The target is a nuclear transport factor 2 family protein from Mycobacterium avium complex: MNRDLVLSALKRHRELFNAGDRDRWLANLADEPVLEEPVGSAVRRGWEHFAQIFDVVHLTPGLRLPEPDIVVVSGREAAISFKAPAGTDRLTDVVEIFTVGDDGRIAGVRTFIDPEALPT

The starting binder is a nanobody, numbered sequentially along its chain: QVQLQESGGGLVQPGGSLRLSCAASGLTGGVEIASWYRQAPGKERELVATTNVLFGRIQYADSVKGRFTISRDNAKNTVSLQMNSLKPEDTAVYYCNLNVEEEEEGEFYWGQGTQVTVSS

Co-folded model of the target and the binder:
Amino acid sequence: MNRDLVLSALKRHRELFNAGDRDRWLANLADEPVLEEPVGSAVRRGWEHFAQIFDVVHLTPGLRLPEPDIVVVSGREAAISFKAPAGTDRLTDVVEIFTVGDDGRIAGVRTFIDPEALPT
Amino acid sequence: QVQLQESGGGLVQPGGSLRLSCAASGLTGGVEIASWYRQAPGKERELVATTNVLFGRIQYADSVKGRFTISRDNAKNTVSLQMNSLKPEDTAVYYCNLNVEEEEEGEFYWGQGTQVTVSS
């Protein structure tokens, strides 16, 4: 039950993001979703922060969230890993922790990116 | 109270230049993301340019890339948008947006907007 709920939420999140479907991507968020990106920066509460990230990332044509290399589900949370450009032409490891609400909507995203991989 | 003062809008002929400025006062924390949005009559507000200190990224909408330059002056808490080679399609109200870290929370602040009109 929780595993399927979480996996479906992650799939919708990635697919809607990659499709550029802003309205449905935002509708897949809880009412007061929490964003910490990267972990250690300000905690951002509310869908508007997610919308800004969506808009910023989509300024780069063709940027897509890849299928995760690792997915671990525990309760209503999941840890995923993937490789992505982090301001360079090289890929770096990214780990994200998702929290999924009872209704299957994304309630939180915490993104780990090694500070050494970020441009200076 | 945080206040954003935008300036530099006006009427200009196609091919001309304008420099928009957004000065912030009353900030208790650091600006993490600074952006310019615009809204043309009858259209949705759109992201034009953004600078994200945390990821070391400066990004532009394709429609303005190569013509617009966003910059920050942290000492003055000022964000600017240099707009060159202006086209009638650039006519819009331009809004400054700051995403500020205050007590480990992210807060949005919006300017009131400045009109840019490009007409022959």

Every structure and binding outcome here is a computational prediction, not a measurement.

## G106R

The binder's Gly106, in CDR3, makes a backbone hydrogen bond with the target's Val43. Would passing over G106R mean missing a better binder?

No, predicted binding declines sharply, so glycine stays. Arg106 keeps the bond and adds one to the target's Ala42, but lies against target Arg44, which loses contact with binder Asn99. Crowding two positive charges together is a likely cause.

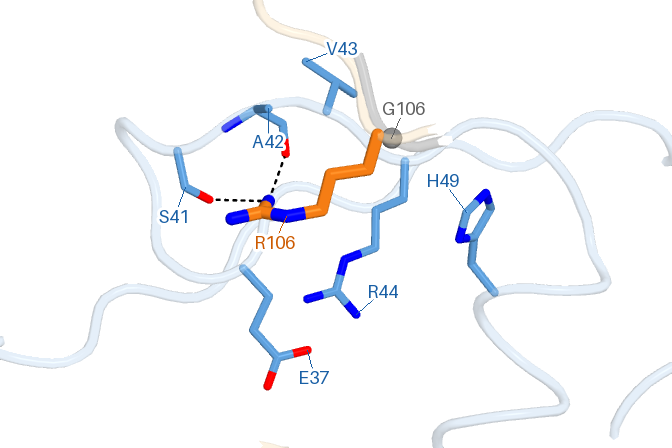
G106R, with the old residue gray, the new orange, and target residues including Ala42, Val43 and Arg44 blue. Throughout, dashed lines are the polar contacts of just the one model drawn; some don't hold up in repeat predictions, and the text doesn't count them.

## L54M

In CDR2, Leu54 rests against the target's Pro38 and Ser41. Will the target be held less tightly after L54M?

No, about equally tightly in the prediction. Methionine keeps only the Pro38 contact, which may be enough. Leucine stays.

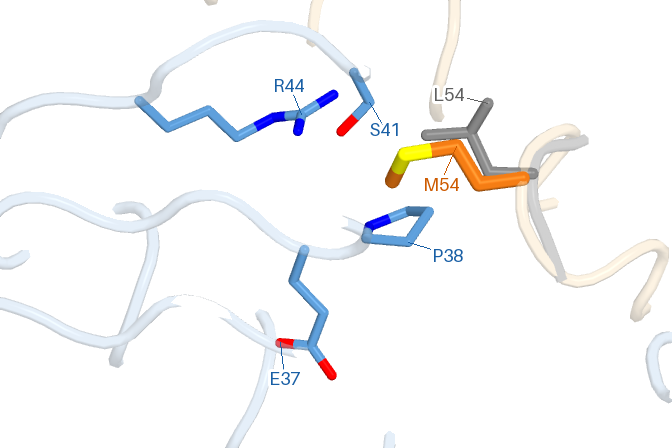
L54M beside target Pro38 and Ser41.

## G56N and F108N

Gly56 in CDR2 grazes the target's Pro119, while Phe108 in CDR3 covers target Glu48, His49 and Gln52. Do G56N and F108N make the binder stick better?

Yes, predicted binding improves, and this becomes the best design so far. Asn56 hydrogen-bonds to the target's Thr120 backbone, and Asn108 to its Glu48 and Gln52. Binder Trp110 also bonds to Glu48, though binder Tyr37 and Asn99 lose their bonds to Gln52. Asparagine plausibly suits this polar helix, but either substitution could be responsible.

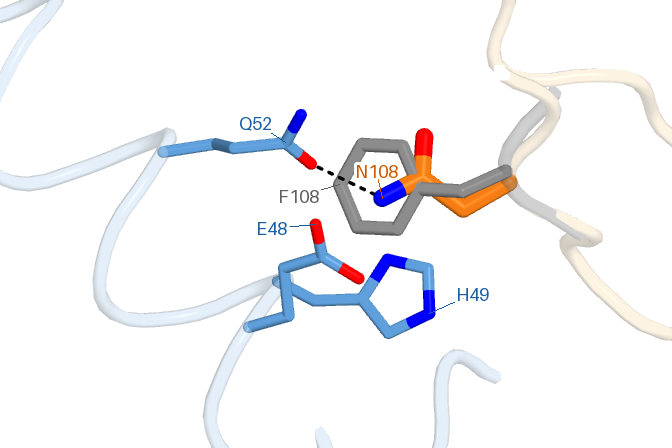
F108N beside target Glu48, His49 and Gln52.

## E32Q, N56W, Q59I and E104F

Glu32 in CDR1 forms a salt bridge with target Arg44. The binder's Asn56 hydrogen-bonds to target Thr120, its Gln59 to target Val56 and Thr60, and its Glu104 backbone to target Val43. Can we order E32Q, N56W, Q59I and E104F without worrying?

No, binding is expected to drop steeply, and none is kept. The variant cannot be placed reliably on the target, so no contacts explain the loss.

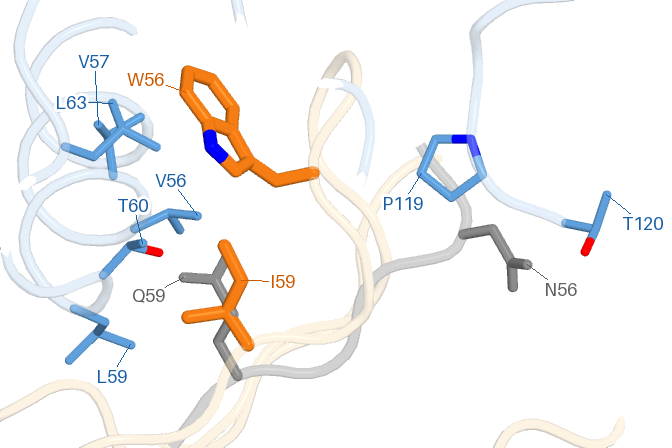
Q59I and N56W, with target Val56, Thr60, Pro119 and Thr120.

## E101W and E104D

In CDR3, Glu101 touches target Ala42, and the Glu104 backbone pairs with target Val43. What is your call on E101W with E104D: keep, cut or indifferent?

Cut, as predicted binding is far worse. No trustworthy complex emerges. Tryptophan may be too bulky here, but the two effects cannot be separated.

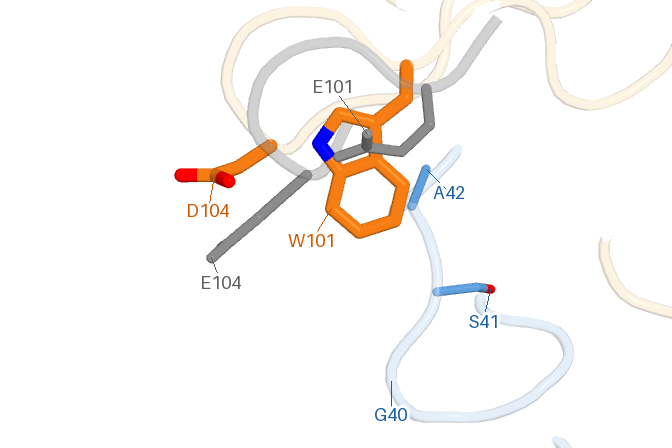
E101W and E104D, with target Gly40, Ser41 and Ala42.

## E101D

The binder's Glu101 therefore still leans on target Ala42. Does shortening it with E101D improve or spoil binding?

Neither, the prediction suggests. Aspartate preserves both charge and contact, so the extra length seems unnecessary. Glutamate stays.

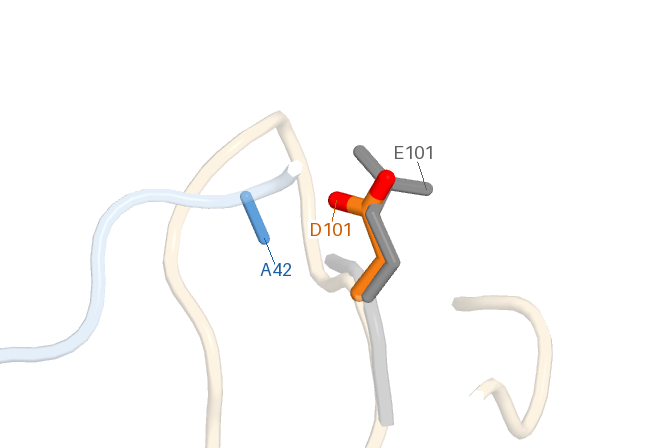
E101D beside target Ala42.

## E32L, L54Y, N97A and E101A

The binder's Glu32 pairs with target Arg44, and its Leu54 now only brushes target Glu37, Arg44 and Leu118. In CDR3, Asn97 hydrogen-bonds to target Gln52 and Glu101 touches target Ala42. Would dropping the variant with E32L, L54Y, N97A and E101A cost us a better binder?

No, drop it: modelled binding is much weaker, with no dependable placement. Losing the salt bridge may contribute, but no single substitution can be blamed.

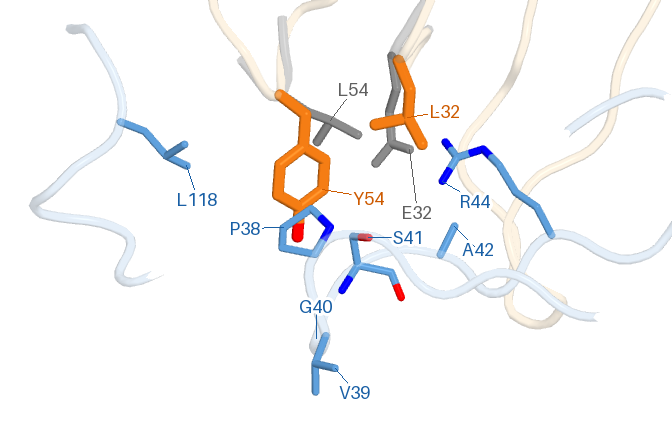
L54Y and E32L laid onto the earlier design's pose, near target Pro38, Ser41 and Arg44.

## N97L

The binder's Asn97 still hydrogen-bonds to target Gln52. Will N97L loosen the grip?

No, it is predicted to tighten it, and Leu97 joins the best design so far. Leucine lies against Gln52, while Tyr37 in the binder's framework gains a hydrogen bond to target Asp55. Glutamine has a hydrocarbon stem as well as a polar tip, which may explain why a nonpolar neighbour works.

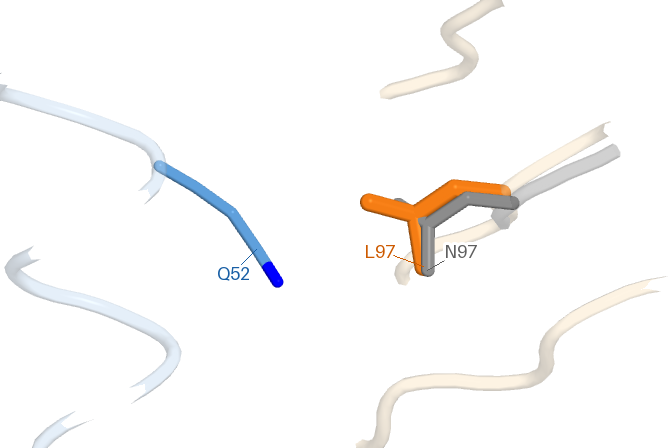
N97L beside target Gln52.

## L54A

In this design, binder Leu54 again meets target Pro38 and Ser41. Does L54A help the binder stick?

No, predicted binding stays roughly where it was. Even alanine reaches Pro38, suggesting that the rest of the side chain adds little. Leucine is retained.

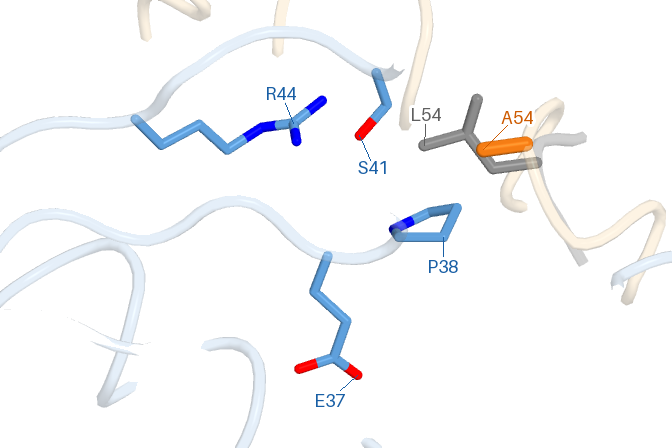
L54A beside target Pro38 and Ser41.

## T50K

Thr50 in CDR2 sits against the target's Val56. Is T50K safe to order?

No, computed binding falls sharply, so threonine stays. The prediction settles on no convincing arrangement, leaving the cause unexplained.

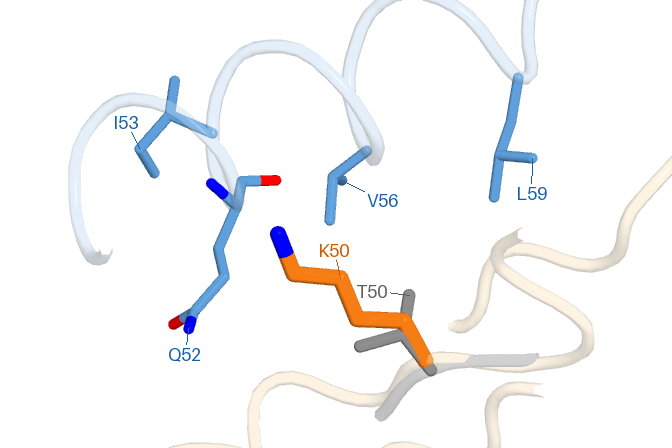
T50K laid onto the earlier design's pose, near target Gln52, Ile53, Val56 and Leu59.

## F55Y, L97N, E101D and N108L

Phe55 in CDR2 nestles among target Glu37, Pro38, Ile113 and Leu118. The binder's Leu97 and Asn108 meet target Gln52, and its Glu101 meets target Ala42. Should we keep F55Y, L97N, E101D and N108L, cut them, or be indifferent?

Indifferent: predicted binding is flat, and none carries forward. Tyr55 loses target Glu37, Asn97 bonds to target Gln52, Asp101 holds its contact, and Leu108 covers target Glu48 and His49. Gains and losses may cancel.

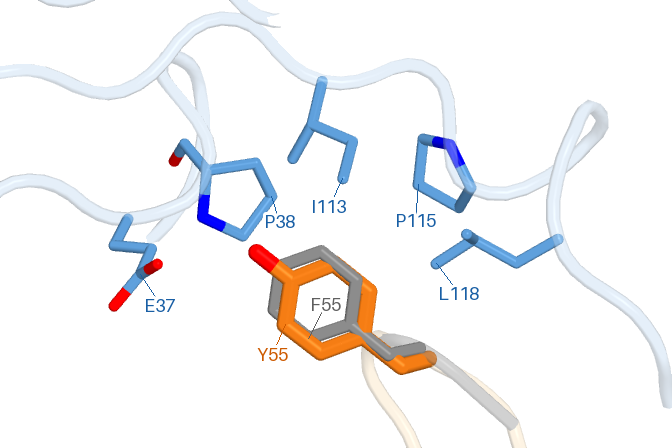
F55Y among target Glu37, Pro38, Ile113, Pro115 and Leu118.

## N99L and N108L

In CDR3, Asn99 hydrogen-bonds to target Arg44 and His49, and Asn108 to target Gln52. Do N99L and N108L help or harm?

They are predicted to do neither, so both asparagines stay. Leu99 lies against target Arg44, and Leu108 against target Glu48 and His49. This packing perhaps offsets the loss of the hydrogen bonds and of the binder's Glu32 salt bridge.

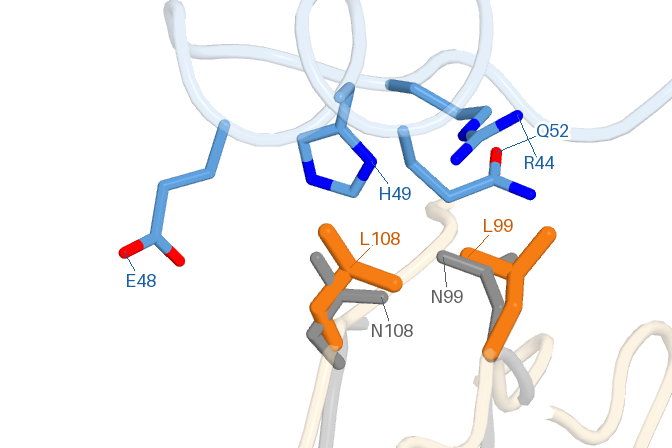
N99L and N108L beside target Arg44, Glu48, His49 and Gln52.

## L54F and N108W

The binder's Leu54 touches target Pro38 and Ser41, and its Asn108 bonds to target Gln52. Would we miss a better binder by skipping L54F with N108W?

No, skip it, because predicted binding declines greatly. Phe54 finds no stable contact, while Trp108 spreads across target Glu48, His49 and Gln52. Binder Leu97 loses Gln52, and binder Asn99 its bond to His49. Either large ring could be disturbing the fit.

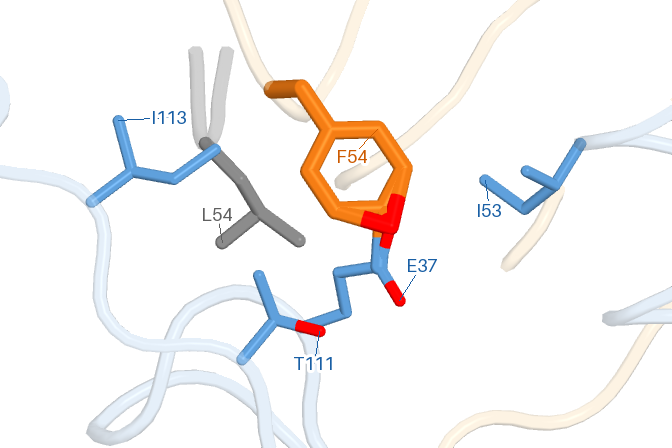
L54F, with the old binder laid onto the new pose, near target Glu37, Ile53, Thr111 and Ile113.

## I33L, L97N, E104G and N108F

Ile33 in CDR1 scarcely reaches target Arg44. The binder's Leu97 and Asn108 engage target Gln52, and its Glu104 backbone pairs with target Val43. Will I33L, L97N, E104G and N108F leave the target less tightly bound?

Yes, in the prediction, so they are set aside. Leu33, Asn97 and Phe108 all contact target Gln52, and Gly104 keeps the backbone bond. However, binder Tyr37 and Trp110 lose their bonds to target Asp55 and Glu48, respectively. Reverting positions 97 and 108 is a plausible cause.

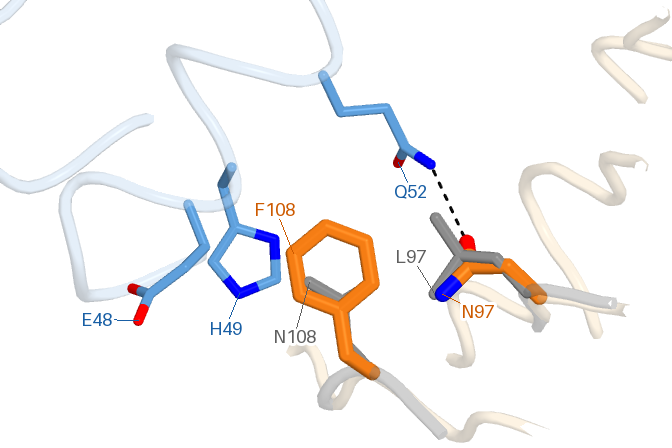
N108F and L97N beside target Glu48, His49 and Gln52.

## N108F

The binder's Asn108 retains its hydrogen bond to target Gln52. Does N108F alone make the binder stick better?

No, modelled binding is far worse, and asparagine stays. The ring covers target Glu48, His49 and Gln52, but binder Leu97 loses Gln52 and binder Trp110 loses Glu48. As tryptophan also hinted, an aromatic here seems to unsettle its neighbours, at least alongside Leu97.

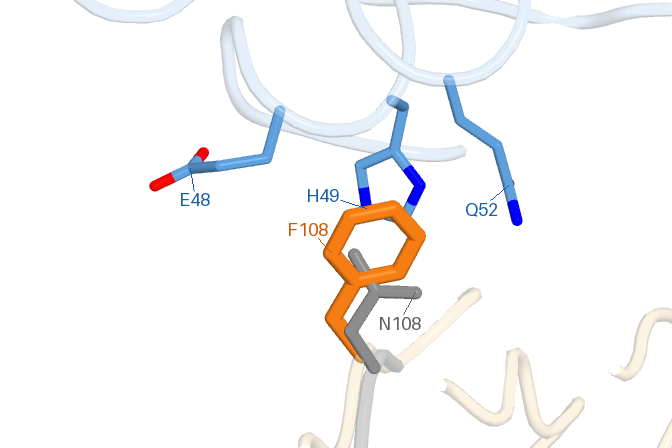
N108F beside target Glu48, His49 and Gln52.

## T50R, L54I, F55Y and E104G

In CDR2, Thr50 touches target Val56, Leu54 touches target Pro38 and Ser41, and Phe55 sits among target Glu37, Pro38, Ile113 and Leu118. Binder Glu104 pairs with the target's Val43 backbone. Can we order T50R, L54I, F55Y and E104G without fear of losing binding?

Yes, binding is expected to improve, and all four are kept. Tyr55 adds a hydrogen bond to target Glu37 and reaches target Pro115, while binder Arg57 engages target Pro119. Arg50, Ile54 and Gly104 hold on to target Val56, Pro38 and Val43, respectively.

The added CDR2 contacts may outweigh hydrogen bonds lost by binder Gln59, Asn108 and Trp110, though no substitution earns the credit alone. Since arginine is accepted at position 50, positive charge by itself probably does not explain the lysine result.

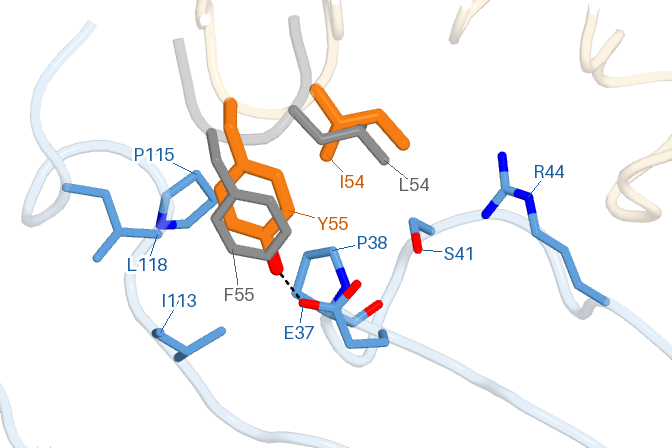
F55Y and L54I among target residues including Glu37, Pro38, Ile113, Pro115 and Leu118.

## What the target wants

This last variant is the best overall, with far better predicted binding than the start. It carries T50R, L54I, F55Y, G56N, N97L, E104G and F108N: QVQLQESGGGLVQPGGSLRLSCAASGLTGGVEIASWYRQAPGKERELVARTNVIYNRIQYADSVKGRFTISRDNAKNTVSLQMNSLKPEDTAVYYCLLNVEEEGEGENYWGQGTQVTVSS

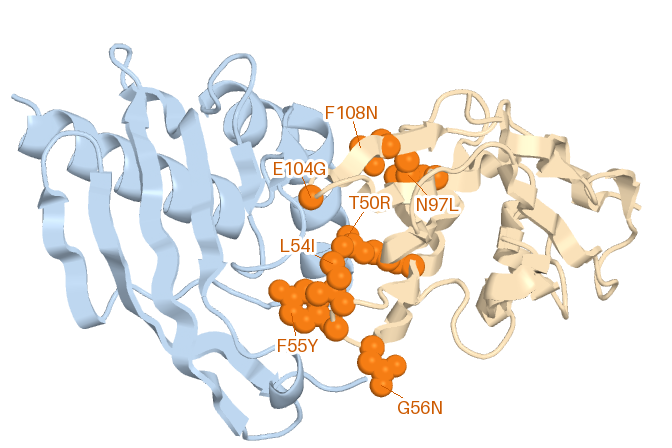
The final complex, with the target pale blue, the binder pale orange and side chains changed from the start as orange spheres.

Facing the target's helix around Gln52, the predictions most clearly favor leucine over asparagine at binder position 97, and with it asparagine over phenylalanine at 108. Framework Tyr37 and Leu47 cover the helix farther along.

Along the target's strand, the favored design pairs the backbones of binder positions 104 and 106 with target Val43. The binder's acidic Glu32 and Glu105 meet target Arg44 and Arg45, with binder Asn99 adding hydrogen bonds.

In CDR2, the predictions favor tyrosine at 55 against a largely nonpolar patch, and polar residues at 56 and 57 beside the target's tail, though support comes only from contacts and combined substitutions. Position 54 accepts several nonaromatic, nonpolar side chains, and CDR3 position 101 accepts either acid.

The predictions argue against arginine at binder position 106, lysine at 50 and, alongside Leu97, aromatics at 108. Rings at 54 and 101 also merit caution, although they appear only in company with other substitutions.